The target is GSK3B-interacting protein.

Target sequence: METDYNPMELSNMSGFEESSELNGFEGTEVKDMRLEAEAVVNDVLFAVKNMFVSKSLRCADDVAYINVETKERNRYCLELTEAGLRVVGHAFDQVEEHVQMPYHETVYSLLDTLSPAYREAFGNALLQRLEALKRDGQS

Starting nanobody, numbered sequentially along the chain: QVQLQESGGGLVQPGGSLRLSCAASGSFYYSLAKGWYRQPPGKQREWVATITIGGITMYADSVKGRFAISRDNAKNTVYLQMNDLKPEDTAVYYCNAMGLHSQSWGQGTQVTVSS

The two are predicted to dock like this:
Amino acid sequence: METDYNPMELSNMSGFEESSELNGFEGTEVKDMRLEAEAVVNDVLFAVKNMFVSKSLRCADDVAYINVETKERNRYCLELTEAGLRVVGHAFDQVEEHVQMPYHETVYSLLDTLSPAYREAFGNALLQRLEALKRDGQS
Amino acid sequence: QVQLQESGGGLVQPGGSLRLSCAASGSFYYSLAKGWYRQPPGKQREWVATITIGGITMYADSVKGRFAISRDNAKNTVYLQMNDLKPEDTAVYYCNAMGLHSQSWGQGTQVTVSS
């Protein structure tokens, strides 16, 4: 209830027109984890301090890496595969072989475990979305 | 990106029933809810029903008690059971997948309620 803007509109206001064209590329059946990683980042960037797809770790059709800094200033490197997302490191662009974190099916589930500030931002955004639906549904 | 394909639309008499299906494919890493919207002739798209990832259902006042949204997670499919259809329910029905910040839309399926 802070503004008239939906969090989705604020993400669009970040001014990234190339993301719109990438979204229009949905006609292919081939799964591309780089595109999936960018979509993940765009959906939750508002709720973290910084987040971006790794440019230095090798991304491919079946794997991509995402760096995230939470509002608590904790840094993680996430791996995105068909199995989901997991923490693979505790610094940007870092893959630690001894890290054995479970996969999460969604970015929401993963960030919920890592960041209380994310959890708060997620809850507020969800409430705003649900309240907007209730208003839209009144005759 | 989530890809959505609706089916089940058609012509039905007032008082009749239809079941719409929405098959989802592609990425689910940022999906919170799926739902249905409709665009009646000459009007703006309006929300109809939503089912959240946790299974909570919500309905617009105009369809409450007549429509039921449900899902089959194994098939990644969401359904809209539409009962007691009225001419006012005539519209193109769109499936929607919603994240915190993003939405995906299907191409739509026509529902026509007429004698």

All structures and effects described here are predictions from a structural model, plausible but not verified by experiment.

## Trial 1: Proline in CDR3

M98P lowered predicted affinity relative to the starting design, our initial template. The binder's Met98 had rested against target Arg129, and with proline the model found no reliable placement for the nanobody. Proline may have both removed that contact and constrained the base of CDR3.

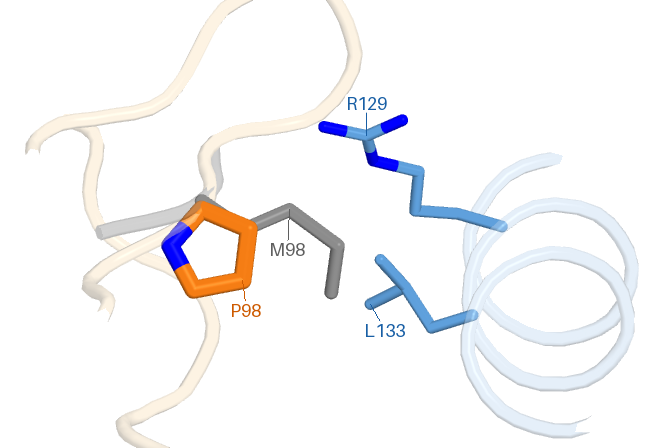
M98P near target Arg129 and Leu133, with the old side chain gray, the new one orange and target residues blue. The close-ups each come from a single predicted structure, whose polar contacts are dashed; the text goes by what most predictions agree on, which may be fewer bonds.

## Trial 2: Exchanging rings in CDR1

Y29H/Y30F left computed binding about level and was not kept. The binder's Tyr29 had contacted target Glu36, Leu80, Gly84 and Leu85 and hydrogen-bonded to the backbones of Thr81 and Val107. In a shifted pose, His29 had no consistent partner, while Phe30 lay against target Val40, Leu85 and Thr106. The contacts do not explain why losing so much cost so little.

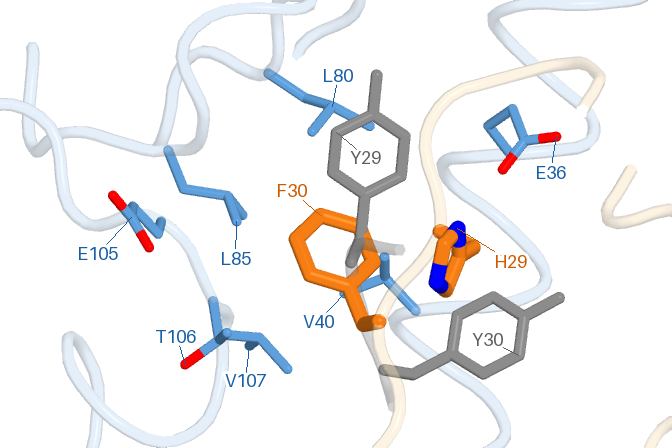
Y29H/Y30F near target Glu36, Val40, Leu85 and Thr106, with the old binder overlaid on the new pose.

## Trial 3: Serine at position 32

L32S was disfavored by the calculation. Leu32 in CDR1 had nestled against the target's Tyr108 and Phe122, and the serine variant could not be placed with confidence. A small polar side chain probably covers these rings poorly.

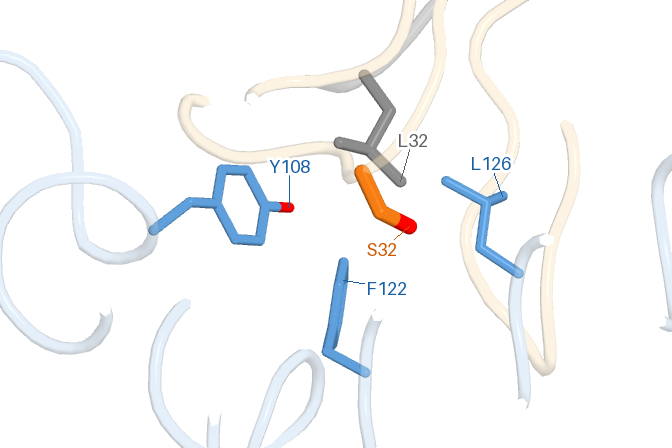
L32S beside target Tyr108, Phe122 and Leu126.

## Trial 4: Leucine at position 102

With S102L, computed binding went up, and the variant became the template. Ser102 in CDR3 had hydrogen-bonded to target Asp43 through both side chain and backbone. Leucine kept the backbone bond and spread along the target helix at Ala39, Asn42 and Asp43, apparently a worthwhile trade. The pose also moved, bringing binder Thr52 against target Met13 and binder Ile53 against target Phe16 and Glu18, which may have contributed.

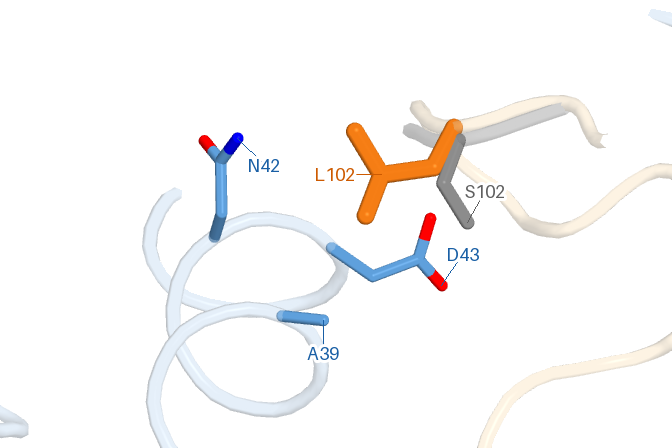
S102L with target Ala39, Asn42 and Asp43, the old binder overlaid on the new pose.

## Trial 5: Glutamate at position 30

Predicted affinity was far lower with Y30E. The binder's Tyr30 had covered target Ala39, Val40 and Asp43, its backbone bonded to Tyr108. Glutamate gave no dependable complex, plausibly because it put a negative charge on a partly nonpolar patch beside an aspartate.

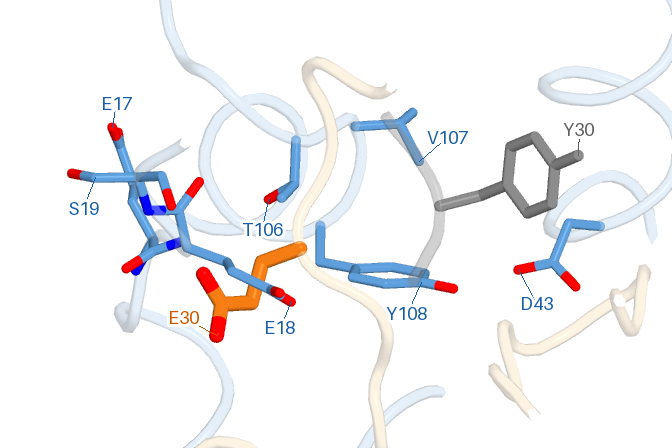
Y30E overlaid on the earlier pose, near target Glu18, Asp43 and Tyr108.

## Trial 6: Small residues in CDR1 and CDR2

S31A/G54N came out behind in the prediction. The binder's Ser31 had only grazed target Glu18 and Tyr108, as Gly54 had target Met13 and Phe16. Ala31 still brushed Tyr108, and Asn54 made no lasting contact. The pose shifted, pulling binder Ile53 off target Phe16 and Glu18, and binder Ile56 off target Tyr5, so the cost may have been indirect.

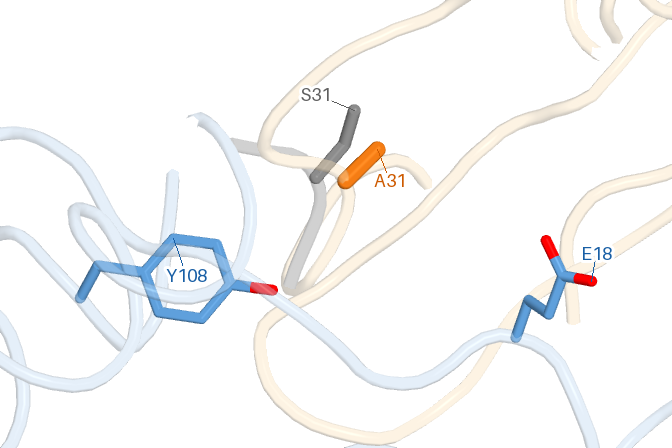
S31A beside target Glu18 and Tyr108.

## Trial 7: Positions 27, 28 and 99

Computed binding fell sharply with S27Y/F28D/G99Q. Binder position 27 exchanged its hydrogen bond to target Glu36 for contact with Met33 and Glu82. Asp28 remained peripheral, though near the like charge of target Glu105, and Gln99 gained a backbone bond to target Arg129. The pose moved, and the CDR2 contacts gained in trial 4 disappeared. No single change can be blamed.

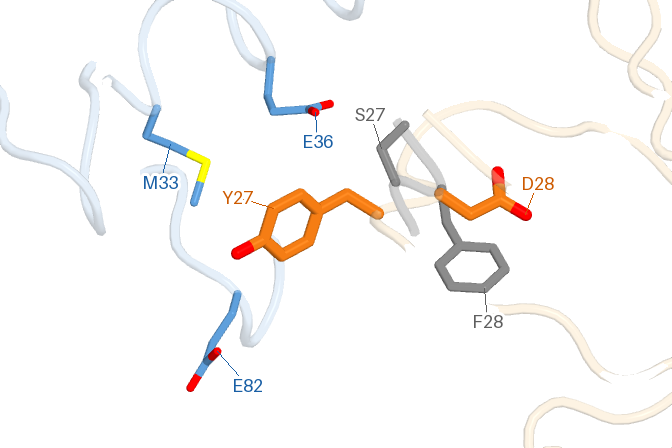
S27Y/F28D near target Met33, Glu36 and Glu82, with the old binder overlaid on the new pose.

## Trial 8: Asparagine in CDR2

Y59N made no appreciable difference to predicted affinity, so the template stayed. Neither residue at binder position 59 engaged the target consistently, and a new contact between binder Asn73 and target Glu18 brought no evident benefit.

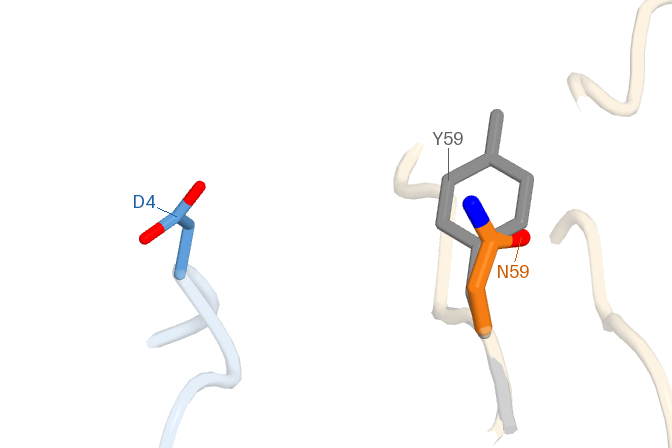
Y59N with target Asp4.

## Trial 9: A change in each loop

The calculation strongly disfavored S31G/I56H/L100Y. The binder's Leu100 had sat among target Phe46, Tyr108, Phe122, Ala125 and Leu126, and its Ile56 against target Tyr5, Glu9 and Met13, while Ser31 was marginal. The variant had no well-defined binding mode. Burying a hydroxyl in the hydrophobic pocket is one possible cause, but the other changes cannot be excluded.

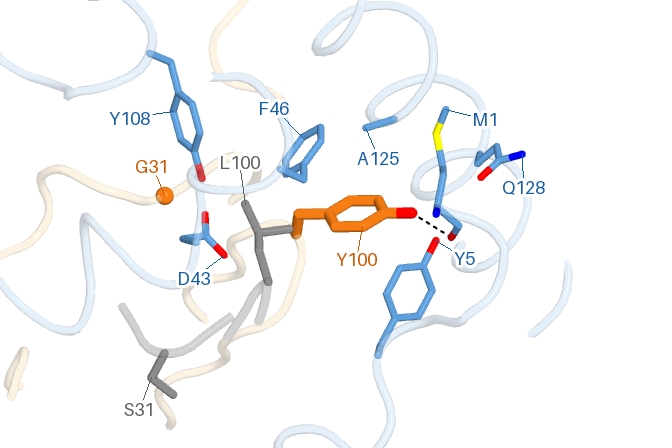
S31G/L100Y with target residues including Asp43, Phe46, Tyr108 and Ala125.

## Trial 10: Neighbors in CDR3

G99S/L100F came out ahead in the prediction and joined S102L in the template. Where the binder's Gly99 had made only glancing contacts, Ser99 hydrogen-bonded to target Asp43 and, through its backbone, to Arg129. Phe100 occupied leucine's pocket and also leaned on target Asp43, with one backbone bond switching from Tyr108 to Arg129. As the pose adjusted, binder Thr52 and Ile53 moved to target Leu130 and Thr106, respectively. A fuller aromatic pocket, the added hydrogen bonding, or both could explain the gain.

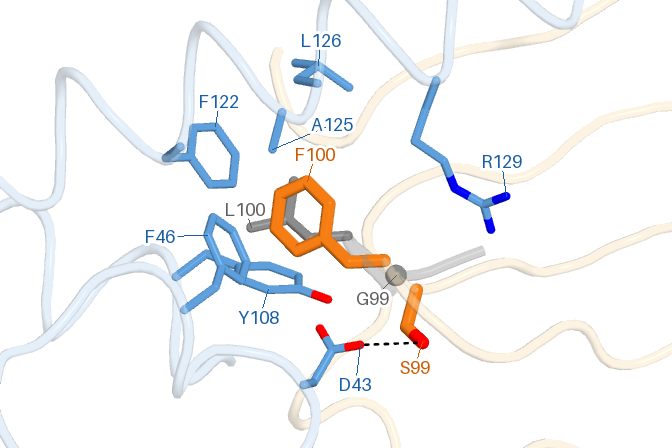
G99S/L100F among target Asp43, Phe46, Tyr108, Phe122 and Arg129.

## Trial 11: Positions 28 and 99

F28N/S99K was expected to reduce affinity greatly. The binder's Lys99 lay against target Asp43 but lost serine's hydrogen bond and formed no salt bridge, despite the opposite charges. Asn28 gave up faint contacts with target Glu105 and Thr106. In the altered pose, binder Ser27 lost target Glu36, and binder Tyr29 lost target Met33 and Leu85. Lysine may have been too long here, or Phe28 may have supported CDR1.

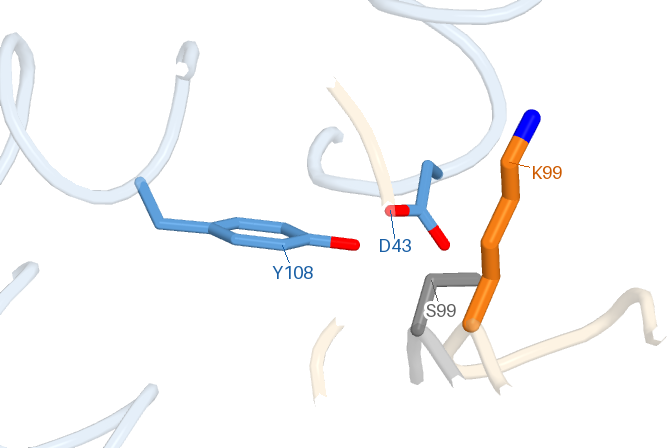
S99K beside target Asp43 and Tyr108.

## Trial 12: Arginine and valine in CDR1

Predicted affinity was essentially unchanged by Y29R/Y30V, which was not carried forward. The binder's Arg29 retained contact with target Leu80, Gly84 and Leu85 and the backbone pairing with Val107, while bonding to the backbones of Glu82 and Glu105. Val30 still met target Val40 and Asp43 and kept the backbone bond to Tyr108. Neither aromatic ring appeared essential.

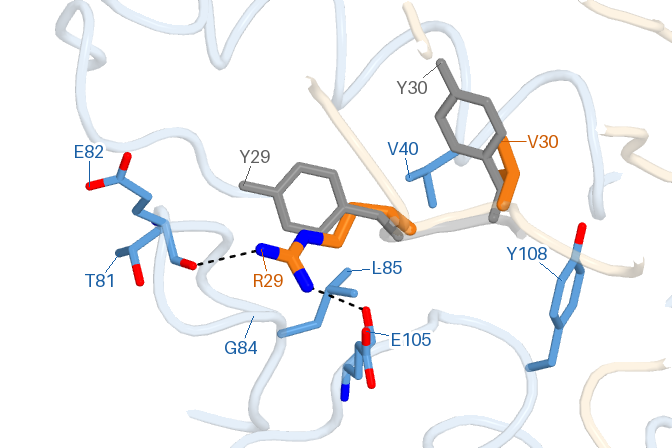
Y29R/Y30V near target Val40, Glu82, Leu85, Glu105 and Tyr108.

## Trial 13: Positions 27, 32 and 50

S27N/L32K/T50V sent computed binding far down. In the template, Ser27 had bonded to target Glu36, Thr50 had touched target Leu133, and Leu32 had fitted against target Tyr108, Phe122 and Leu126. The variant could not be positioned reliably. A charge at that hydrophobic site is the likeliest culprit given L32S, although lysine was not tested alone.

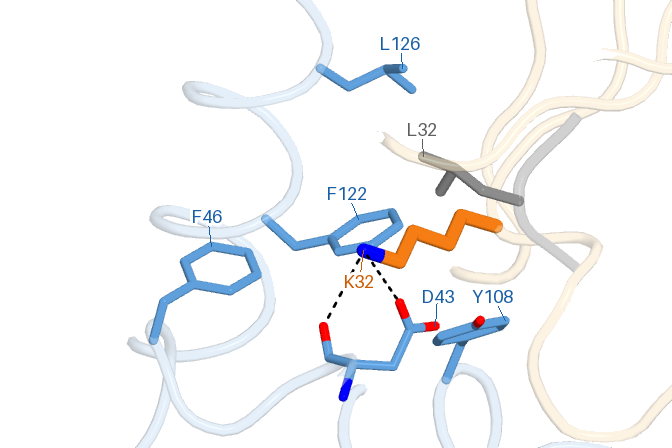
L32K among target Asp43, Phe46, Tyr108, Phe122 and Leu126.

## Trial 14: Positions 30 and 99

Y30E/S99F fell far behind in the prediction. The binder's Tyr30 and Ser99 had both engaged target Asp43, and no convincing complex emerged once they were replaced. Y30E had already been damaging alone, so this says little about phenylalanine, beyond its inability to make serine's side-chain hydrogen bond.

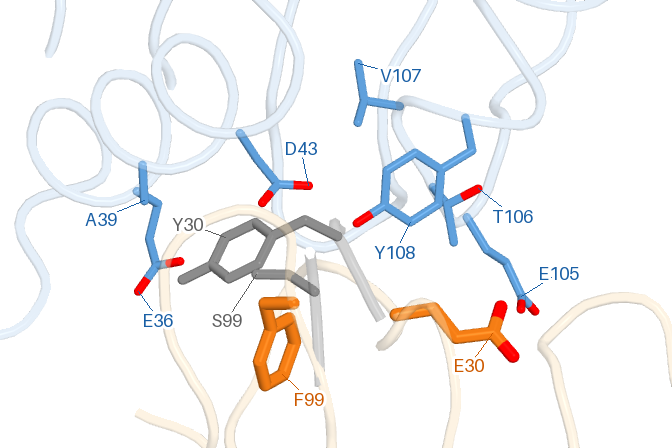
Y30E/S99F overlaid on the earlier pose, near target Glu36, Ala39, Asp43 and Tyr108.

## Trial 15: Rings at positions 30 and 100

Y30F/F100H gave much lower predicted affinity. The binder's His100 kept its backbone bonds but no longer reached target Ala125 and Leu126, while Phe30 lost contact with target Asp43. Y30F had been tolerated in trial 2, albeit in another context, so suspicion falls mainly on the smaller, more polar histidine in the hydrophobic pocket.

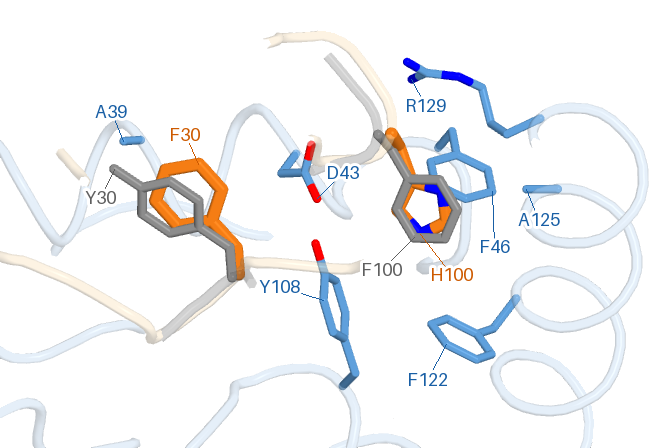
Y30F/F100H with target Ala39, Asp43, Phe46, Tyr108, Phe122 and Ala125.

## Trial 16: Positions 56, 98 and 101

I56V/M98E/H101A was favored by the calculation and was kept. The binder's Met98 had lain against target Arg129 and Leu133, whereas Glu98 formed a salt bridge with that arginine. Ala101 preserved histidine's contact and backbone bond with target Asp43, and binder position 56 had no regular partner before or after. The pose shifted, and among other adjustments the framework's Asp61 gained a backbone bond to target Gly137. The salt bridge is an attractive explanation, but no variant isolated it.

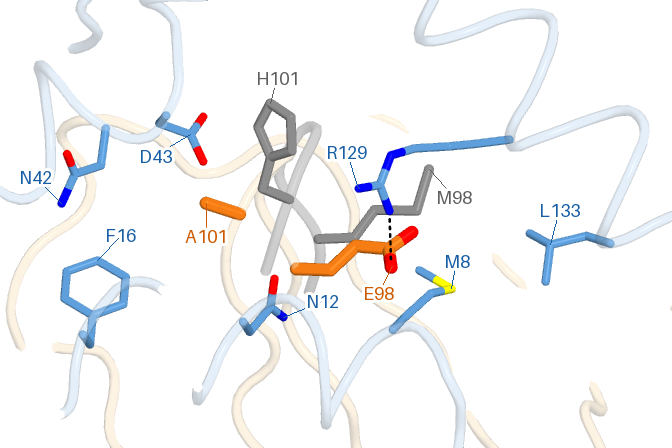
M98E/H101A with target residues including Asn42, Asp43, Arg129 and Leu133.

## The resulting design and what the target favors

The best design carried I56V/M98E/G99S/L100F/H101A/S102L. Its predicted affinity was far higher than the starting nanobody's, and its interface was modelled with confidence.

Final sequence: QVQLQESGGGLVQPGGSLRLSCAASGSFYYSLAKGWYRQPPGKQREWVATITIGGVTMYADSVKGRFAISRDNAKNTVYLQMNDLKPEDTAVYYCNAESFALQSWGQGTQVTVSS

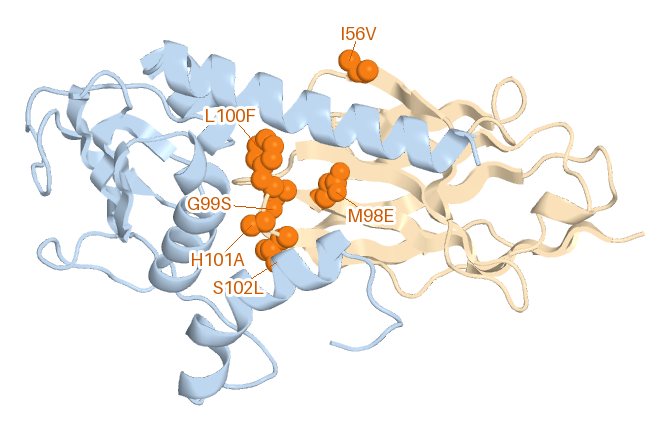
The final complex, with the target pale blue, the binder pale orange and side chains that differ from the start as orange spheres.

The predictions favor hydrophobic side chains against the target's Phe46, Tyr108 and Phe122 cluster, supplied by binder Leu32 and Phe100, and a leucine at binder position 102 along the neighboring helix. Around this core they favor polar partners, with binder Ser99 and the CDR3 backbone bonding to target Asp43, and binder Glu98 pairing with target Arg129. Of the retained changes, only S102L was tested alone.

CDR1 extends the interface through Ser27, bonded to target Glu36, and through positions 29 and 30, whose backbones bond to target Val107 and Tyr108 and whose side chains can vary. Binder Trp47, Thr50, Thr52 and Met58 cover the target helix from Leu130 to Gly137, though their preferences were scarcely explored.

The predictions argue against glutamate at binder position 30, proline at 98 and polar residues at 32. Less directly, since the evidence comes from combined changes, they also discourage polar rings at 100 and large side chains at 99.